# Side-chain swaps in a nanobody against an OB-fold protein

The target is an OB-fold nucleic acid binding domain-containing protein from Pseudomonadota.

Target sequence: MVPSLAHHANSAYDREKSISVSGTVTRWQFINPHAGIWLSVTDEAGNTQEWAGEFQSIQDLYRFFQWNKDTFQPGDEVTLIGSPDRRPGHYSLWTSRVVFADGSEVDVRNTPE

Starting nanobody binder, numbered sequentially: QVQLQESGGGLVQAGGSLRLSCAKSGRTAGINAMGWFRQAPGKEREFVAAIRLYDGSTNYADSVKGRFTILRDKGMNTAYLQMNSLEPEDTAVYYCAATRSTSPYDENFKFWGQGTQVTVSS

Predicted structure:
């Protein structure tokens, strides 16, 4: 089952925790109110779990980070760092940082004023 | 794959000017800063200038401040290095570089061009 980003208020995420999720992009959705990325994550035992990463608005991602609909494509290897969903069985996070396959790290919280 | 292509290098007399260009192509979404480095024979590659694409903020090496200006085009696919008051010591291969970092002061650039020769004769 593909995790859904419910476009819920930030209260769904546990801001006191930070987790790291690495996987292969299956979908990138660059659309308001929040951009979303979906990953296929495989554990050491070979089990897979789809994770969803939520981002801020596409206007901010475009303006401050030069992101657009082509920033990620299915098959890209990425790591997401962020605050996990509080609810058991929900595999999603509010994304604060992305590590690209080339090793670049982008902290999407660092929007200049 | 991000590709960077420099142009505009050449031979110029001391006191002269050159404008270097660097165009990025390929999967360029998420490249947030571009810059220039140079390497003279027998020396280590050194930072010259960088520009943050979203707002145009810049960082310069002390050795070029006041003489060089880094610029971007409106489409943010091209960075330029305007080099004025050139001196023989500016002779080097100039490399375009790019990064996903949002800081023009972050010198950890991941993408590099092939380089263009600038030779300043006296």

All structures and outcomes below are computational predictions, assessed at the interface, and none is measured.

## 1. Glycine 30 to tyrosine, threonine 102 to valine

Swapping the binder's glycine 30 to tyrosine and threonine 102 to valine gives a large predicted loss. In the starting design, Gly30 in CDR1 shares a backbone hydrogen bond with target Gln66, and Thr102 in CDR3 rests against target Phe65. The mutant cannot be placed reliably, and neither swap can be singled out.

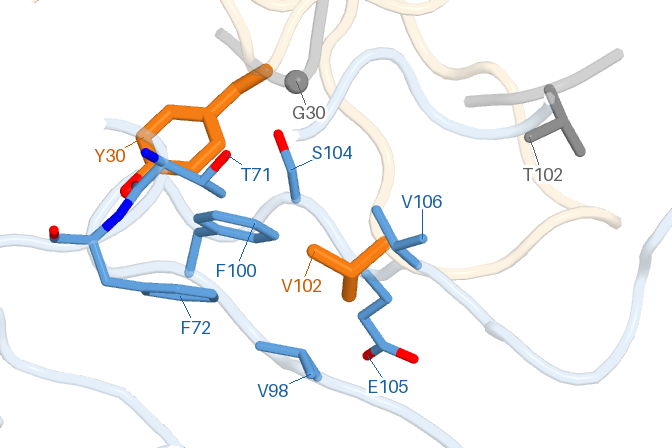
Glycine 30 to tyrosine and threonine 102 to valine are overlaid on the earlier pose near target Thr71 and Val106, with old side chains gray, new ones orange and target residues blue. The close-ups each come from a single predicted structure, whose polar contacts are dashed; the discussion ignores those that don't recur across predictions.

## 2. Tyrosine 54 to valine

Tyrosine 54 to valine, in CDR2, is computed to be unfavorable. Tyrosine lies against target Arg63, Phe64 and Pro112, whereas valine meets Arg63 and Gln66. The smaller side chain probably fails to replace the ring's hydrophobic contacts.

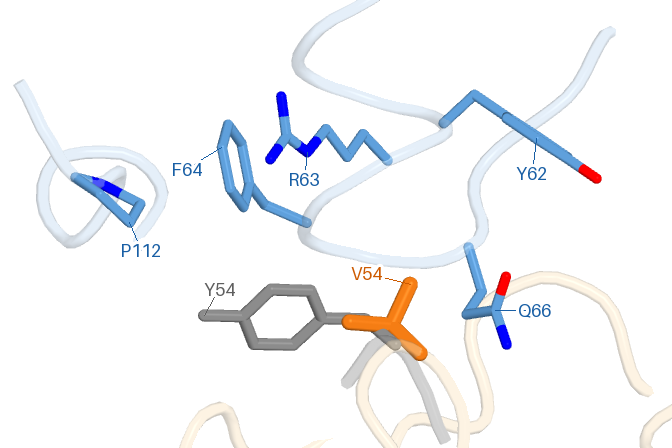
Tyrosine 54 to valine is shown beside target Arg63, Phe64, Gln66 and Pro112.

## 3. Glycine 30 to alanine, phenylalanine 111 to serine

Glycine 30 to alanine with phenylalanine 111 to serine brings a large predicted loss. Beforehand, Gly30 bonds to target Gln66, and Phe111 in CDR3 leans on target Asp102. No dependable pose emerges to show which swap does the damage.

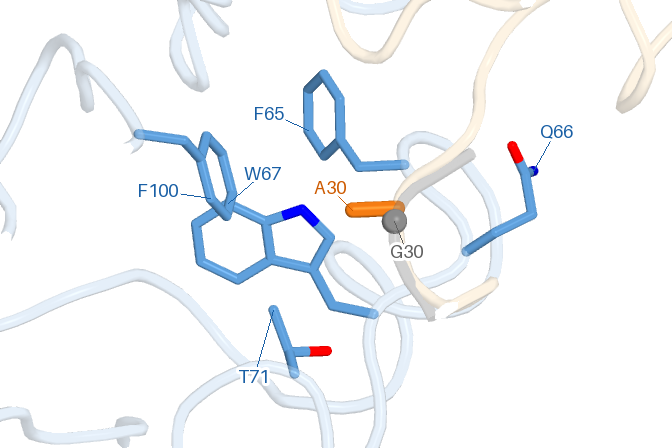
Glycine 30 to alanine appears near target Phe65, Gln66 and Trp67.

## 4. Arginine 100 to glutamine

Arginine 100 to glutamine, in CDR3, is computed to be about neutral and is not kept. Arginine forms a salt bridge with target Asp102 and lies along target Phe100 and Ser104. The mutant docks differently, with glutamine only grazing target Glu44, so it says little about the salt bridge's value in the original pose.

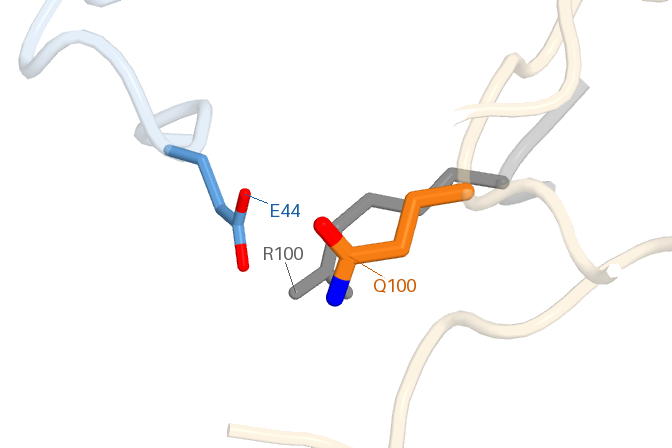
Arginine 100 to glutamine is shown near target Glu44, with the old binder overlaid on the new pose.

## 5. Tyrosine 54 to histidine, arginine 100 to lysine

Together, tyrosine 54 to histidine and arginine 100 to lysine produce a predicted loss. The swaps alter the ring facing target Phe64 and the charged group facing target Asp102. Although a ring and a positive charge remain, the pose becomes too uncertain to explain the result.

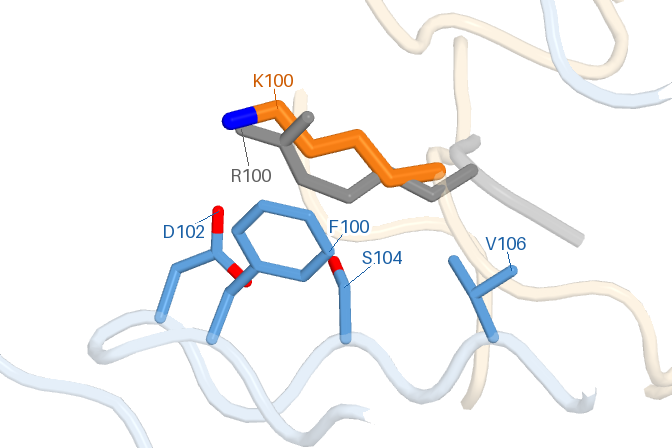
Arginine 100 to lysine appears beside target Phe100, Asp102 and Ser104.

## 6. Arginine 27 to phenylalanine

Arginine 27 to phenylalanine, in CDR1, is computed to be strongly unfavorable. Arginine pairs with target Asp76, hydrogen-bonds to the backbone of target Thr71 and rests on target Gln73. Phenylalanine offers neither charge nor side-chain hydrogen bonds, which may be why no reliable pose is found.

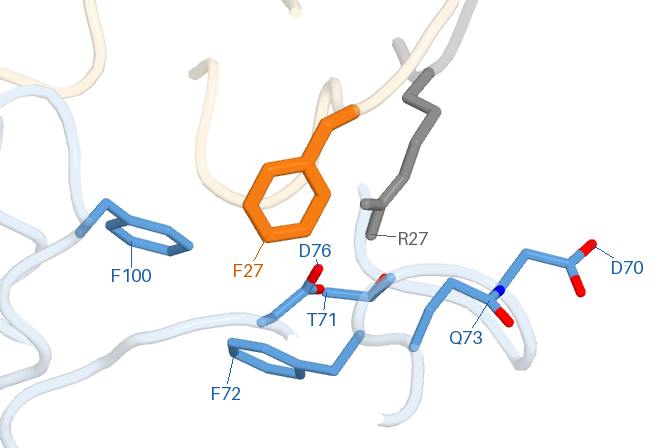
Arginine 27 to phenylalanine is shown with target Thr71, Gln73 and Asp76.

## 7. Asparagine 32 to leucine, tyrosine 54 to valine

Combining asparagine 32 to leucine with tyrosine 54 to valine yields a predicted gain, and this mutant replaces the starting design as the running best. Leu32 in CDR1 gives up asparagine's hydrogen bond to the backbone of target Phe64 but stays against target Phe65. Val54 trades tyrosine's partners for target Gln66.

Elsewhere, binder Ser101 and Thr102 gain hydrogen bonds to the backbone of target Glu105, and Thr102 meets target Val106. Binder Ala29 and Phe111 loosen from target Thr71 and Asp102, respectively. Since Val54 alone is unfavorable in mutant 2, leucine appears to drive the gain, perhaps by suiting the aromatic surface and letting CDR3 settle along the target strand.

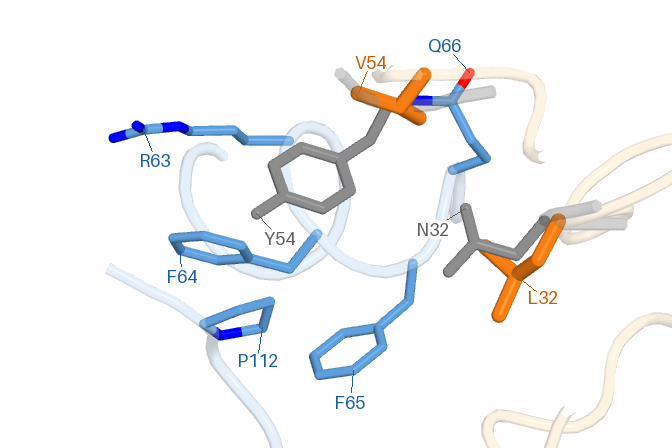
Asparagine 32 to leucine and tyrosine 54 to valine appear near target Phe64, Phe65 and Gln66.

## 8. Arginine 27 to threonine, glycine 30 to threonine

Arginine 27 to threonine plus glycine 30 to threonine causes a large predicted loss. Threonine cannot reproduce the salt bridge to target Asp76, and its branched side chain may hinder the backbone bond to target Gln66. Without a trustworthy pose, both explanations remain tentative.

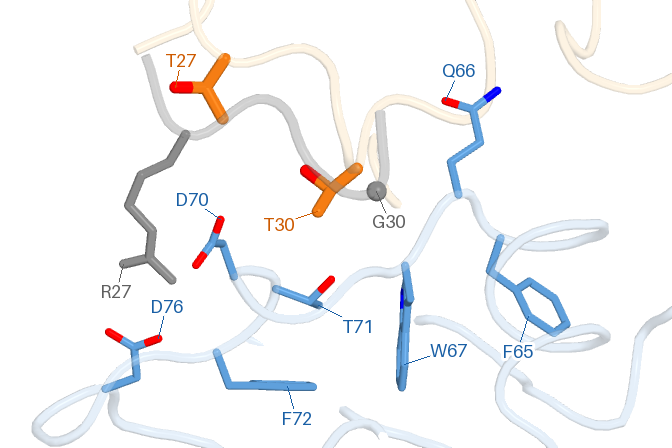
Arginine 27 to threonine and glycine 30 to threonine are shown near target Gln66, Thr71 and Asp76.

## 9. Glycine 30 to tyrosine

On its own, glycine 30 to tyrosine is computed to be unfavorable. Tyrosine settles against target Thr71, but the backbone hydrogen bond with target Gln66 disappears. The added surface apparently does not repay that loss.

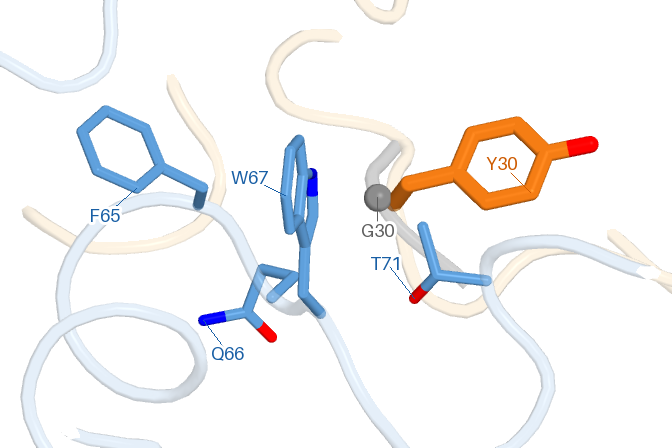
Glycine 30 to tyrosine appears beside target Gln66 and Thr71.

## 10. Alanine 29 to glycine

Alanine 29 to glycine, in CDR1, is computed to be favorable and joins the running best. Both residues only brush target Gln66, Asn68 and Thr71, and binder Lys110 loses its contact with target Gly103. The contacts do not explain the gain, though glycine may let the loop adopt an easier conformation.

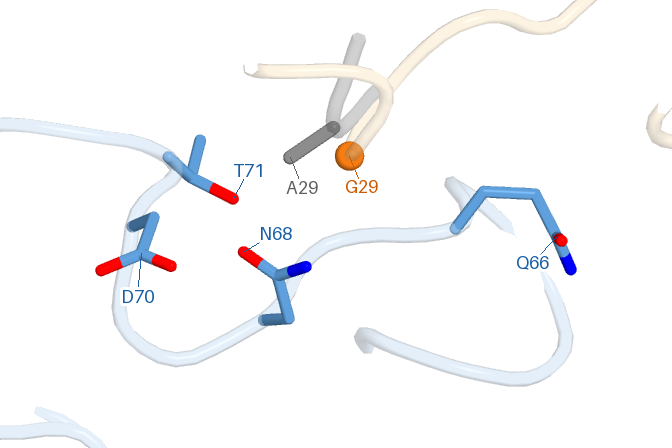
Alanine 29 to glycine is shown with target Gln66, Asn68, Asp70 and Thr71.

## 11. Glycine 30 to methionine

With glycine 30 to methionine comes a predicted loss. The backbone bond to target Gln66 gives way to glancing contacts with target Phe65, Gln66, Trp67 and Thr71. The long side chain may keep the two backbones apart.

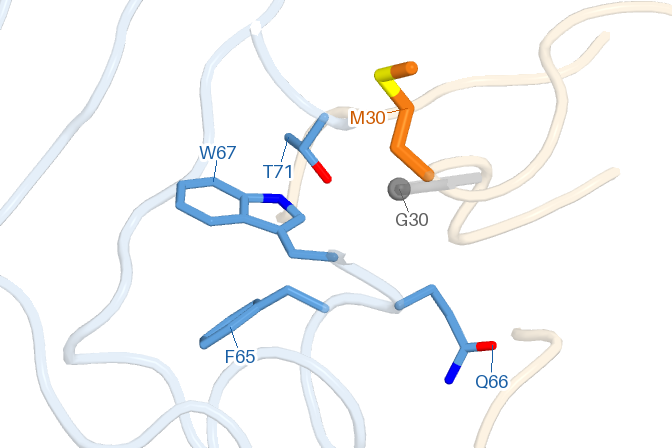
Glycine 30 to methionine appears among target Phe65, Gln66, Trp67 and Thr71.

## 12. Tyrosine 105 to glycine

Tyrosine 105 to glycine, in the binder's CDR3, gives a predicted gain and is carried forward. Neither residue makes lasting contact with the target, so any effect is presumably indirect, perhaps through the shape of the loop.

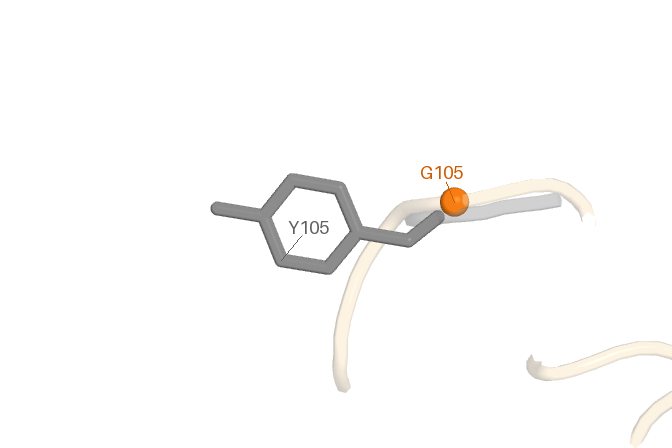
Tyrosine 105 to glycine is shown with no target residue close enough to draw.

## 13. Arginine 27 to asparagine, leucine 32 to threonine

Arginine 27 to asparagine with leucine 32 to threonine is computed to be highly unfavorable. In the running best, Arg27 hydrogen-bonds to target Asp70, Thr71 and Gln73 and pairs with target Asp76, while Leu32 sits against target Phe65 and Gln66. The mutant adopts another pose, in which Asn27 bonds to the backbone of target Glu77 and Thr32 merely skims leucine's former partners. Either swap could contribute.

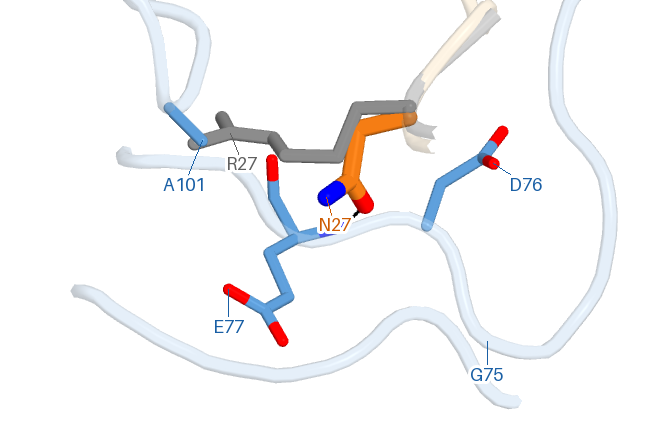
Arginine 27 to asparagine appears near target Asp76 and Glu77, with the old binder overlaid on the new pose.

## 14. Valine 54 to arginine

Valine 54 to arginine leaves the prediction essentially unchanged, so valine stays. In place of valine's contact with target Gln66, arginine reaches target Phe64 and hydrogen-bonds to the backbone of target Arg63. It also brings its positive charge near that of Arg63, and repulsion may cancel the benefit.

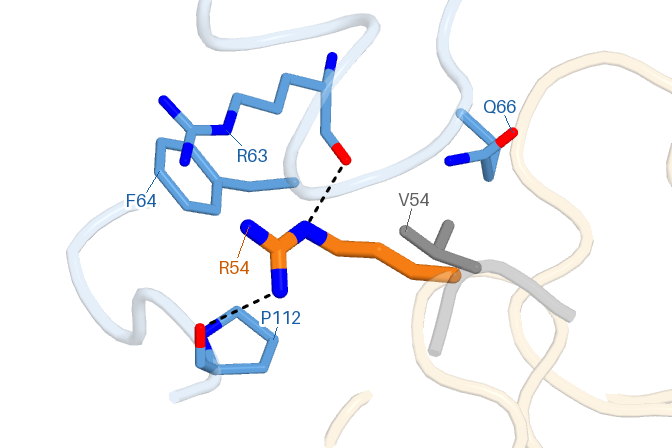
Valine 54 to arginine is shown beside target Arg63, Phe64 and Gln66.

## 15. Glycine 29 to serine, leucine 32 to asparagine

Swapping glycine 29 to serine and leucine 32 to asparagine leads to a large predicted loss. Ser29 adds hydrogen bonds to target Gln66, Asn68 and Thr71, while Asn32 retains target Phe65 but loses Gln66. Binder Phe111 returns to target Asp102. However, binder Arg27 loses its hydrogen bonds to target Asp70 and Gln73, and binder Ser101 its bond to target Glu105. The new local bonds seem to come at the expense of the wider fit.

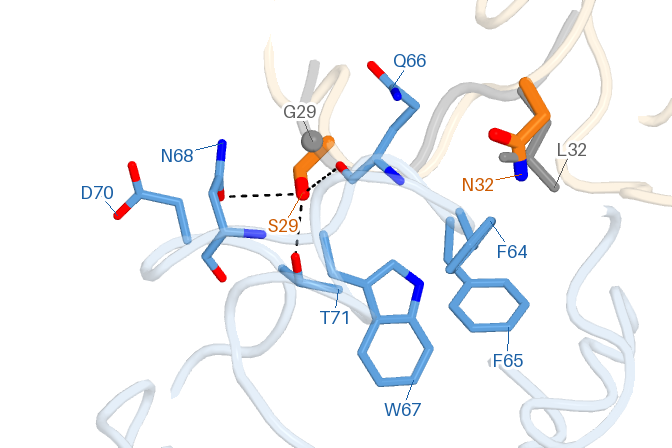
Glycine 29 to serine and leucine 32 to asparagine appear near target Phe65, Gln66, Asn68 and Thr71.

## 16. Glycine 29 to alanine, leucine 32 to asparagine

Glycine 29 to alanine and leucine 32 to asparagine, both returns to starting residues, are together computed to be strongly unfavorable. Ala29 presses on target Thr71, and Asn32 contacts target Phe65 and bonds to its backbone. Binder Phe111 again regains its contact, while binder Arg27 and Ser101 lose the same bonds as in mutant 15. The shared Asn32 is a plausible cause, although both mutants also remove Gly29.

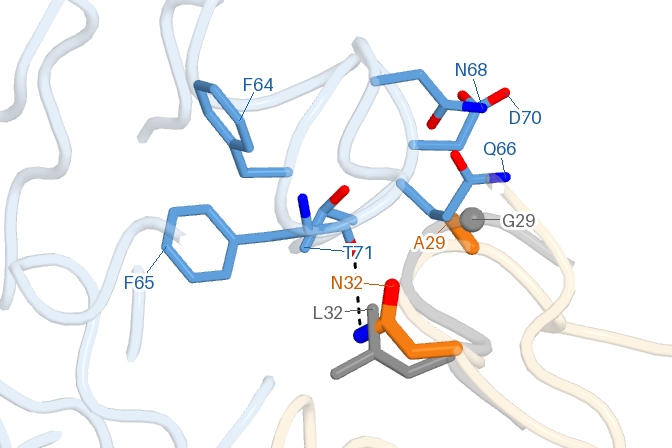
Glycine 29 to alanine and leucine 32 to asparagine are shown near target Phe65, Gln66 and Thr71.

## 17. Glycine 30 to serine

Glycine 30 to serine results in a predicted loss. The backbone hydrogen bond with target Gln66 survives, so the contacts offer no explanation. The position may favor a backbone geometry that glycine adopts most easily.

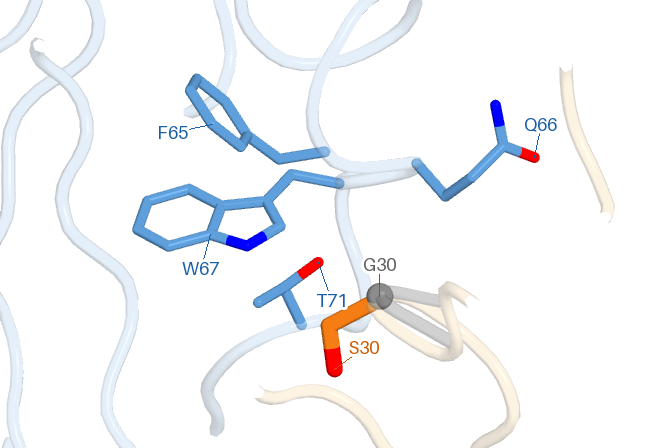
Glycine 30 to serine appears beside target Phe65, Gln66 and Trp67.

## 18. Arginine 27 to serine

For arginine 27 to serine, the predicted loss is large. Serine has no persistent target partner, forfeiting the salt bridge to target Asp76 and the hydrogen bonds to target Asp70, Thr71 and Gln73. Alongside mutant 6, this suggests that the site calls for reach, charge and hydrogen-bond donors together.

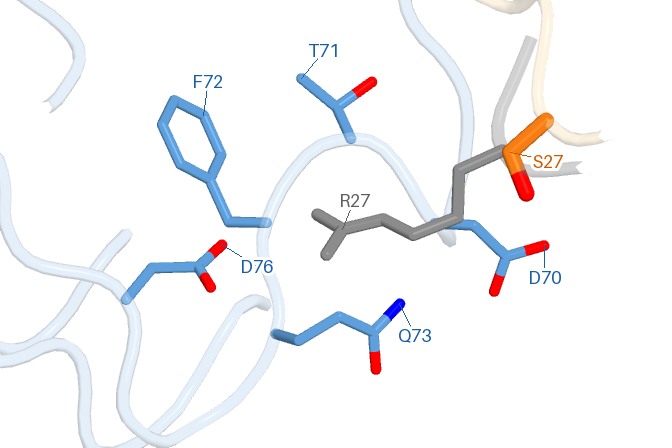
Arginine 27 to serine is shown with target Asp70, Thr71, Gln73 and Asp76.

## 19. Glycine 30 to asparagine, threonine 102 to glycine

Glycine 30 to asparagine with threonine 102 to glycine is computed to be highly unfavorable. In the running best, Gly30 bonds to target Gln66, while Thr102 nestles against target Phe65 and Val106 and hydrogen-bonds to the backbone of target Glu105 and Asp107. The swaps may disturb both anchors, but no credible pose is available to confirm it.

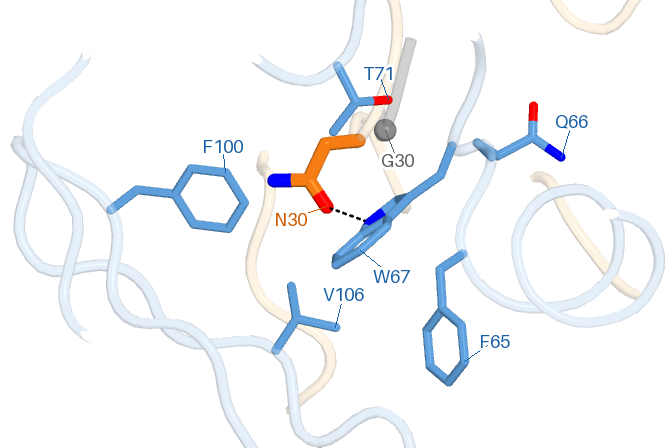
Glycine 30 to asparagine appears near target Phe65, Gln66 and Trp67.

## The overall best design

Mutant 12 is the overall best, with a confidently modelled interface and a large predicted gain over the start. It carries asparagine 32 to leucine, tyrosine 54 to valine, alanine 29 to glycine and tyrosine 105 to glycine.

Final sequence: QVQLQESGGGLVQAGGSLRLSCAKSGRTGGILAMGWFRQAPGKEREFVAAIRLVDGSTNYADSVKGRFTILRDKGMNTAYLQMNSLEPEDTAVYYCAATRSTSPGDENFKFWGQGTQVTVSS

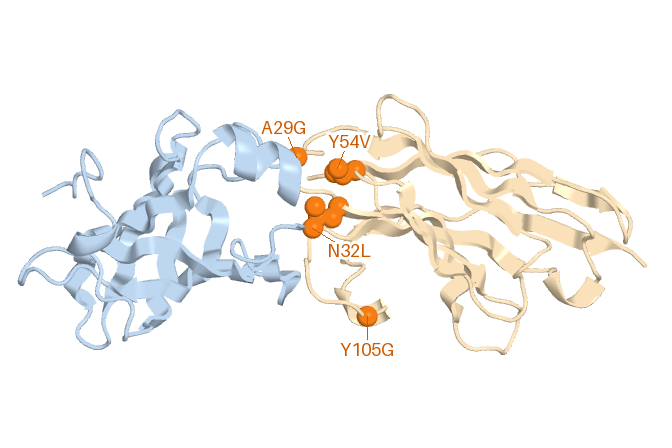
The final complex shows the target in pale blue and the binder in pale orange, with side chains that differ from the start as orange spheres.

## What this target wants from a binder

In the binder's CDR1, the predictions favor arginine at 27, whose long, positive side chain engages target Asp76 and the loop before it. They favor glycine at 30, backbone to backbone with target Gln66, and hydrophobic leucine at 32 against target Phe65.

In CDR3, the favored pose has Ser101 and Thr102 hydrogen-bonding to the target strand around Glu105, with threonine also fitting against target Phe65 and Val106, though neither position is tested alone. Binder Arg100 and Lys110 engage target Asp102, but the need for that arginine is unresolved.

Glycine is also preferred to the starting residues at binder positions 29 and 105, despite little or no target contact. Position 54 is less settled: tyrosine beats valine in the starting design, and arginine only matches valine later, possibly because of target Arg63.

The predictions argue against replacing Arg27 or adding any of the tested side chains at 30. They also disfavor small polar residues at 32, although these are tried only in paired swaps, and extra local hydrogen bonds that come at the cost of those made by Arg27 and CDR3.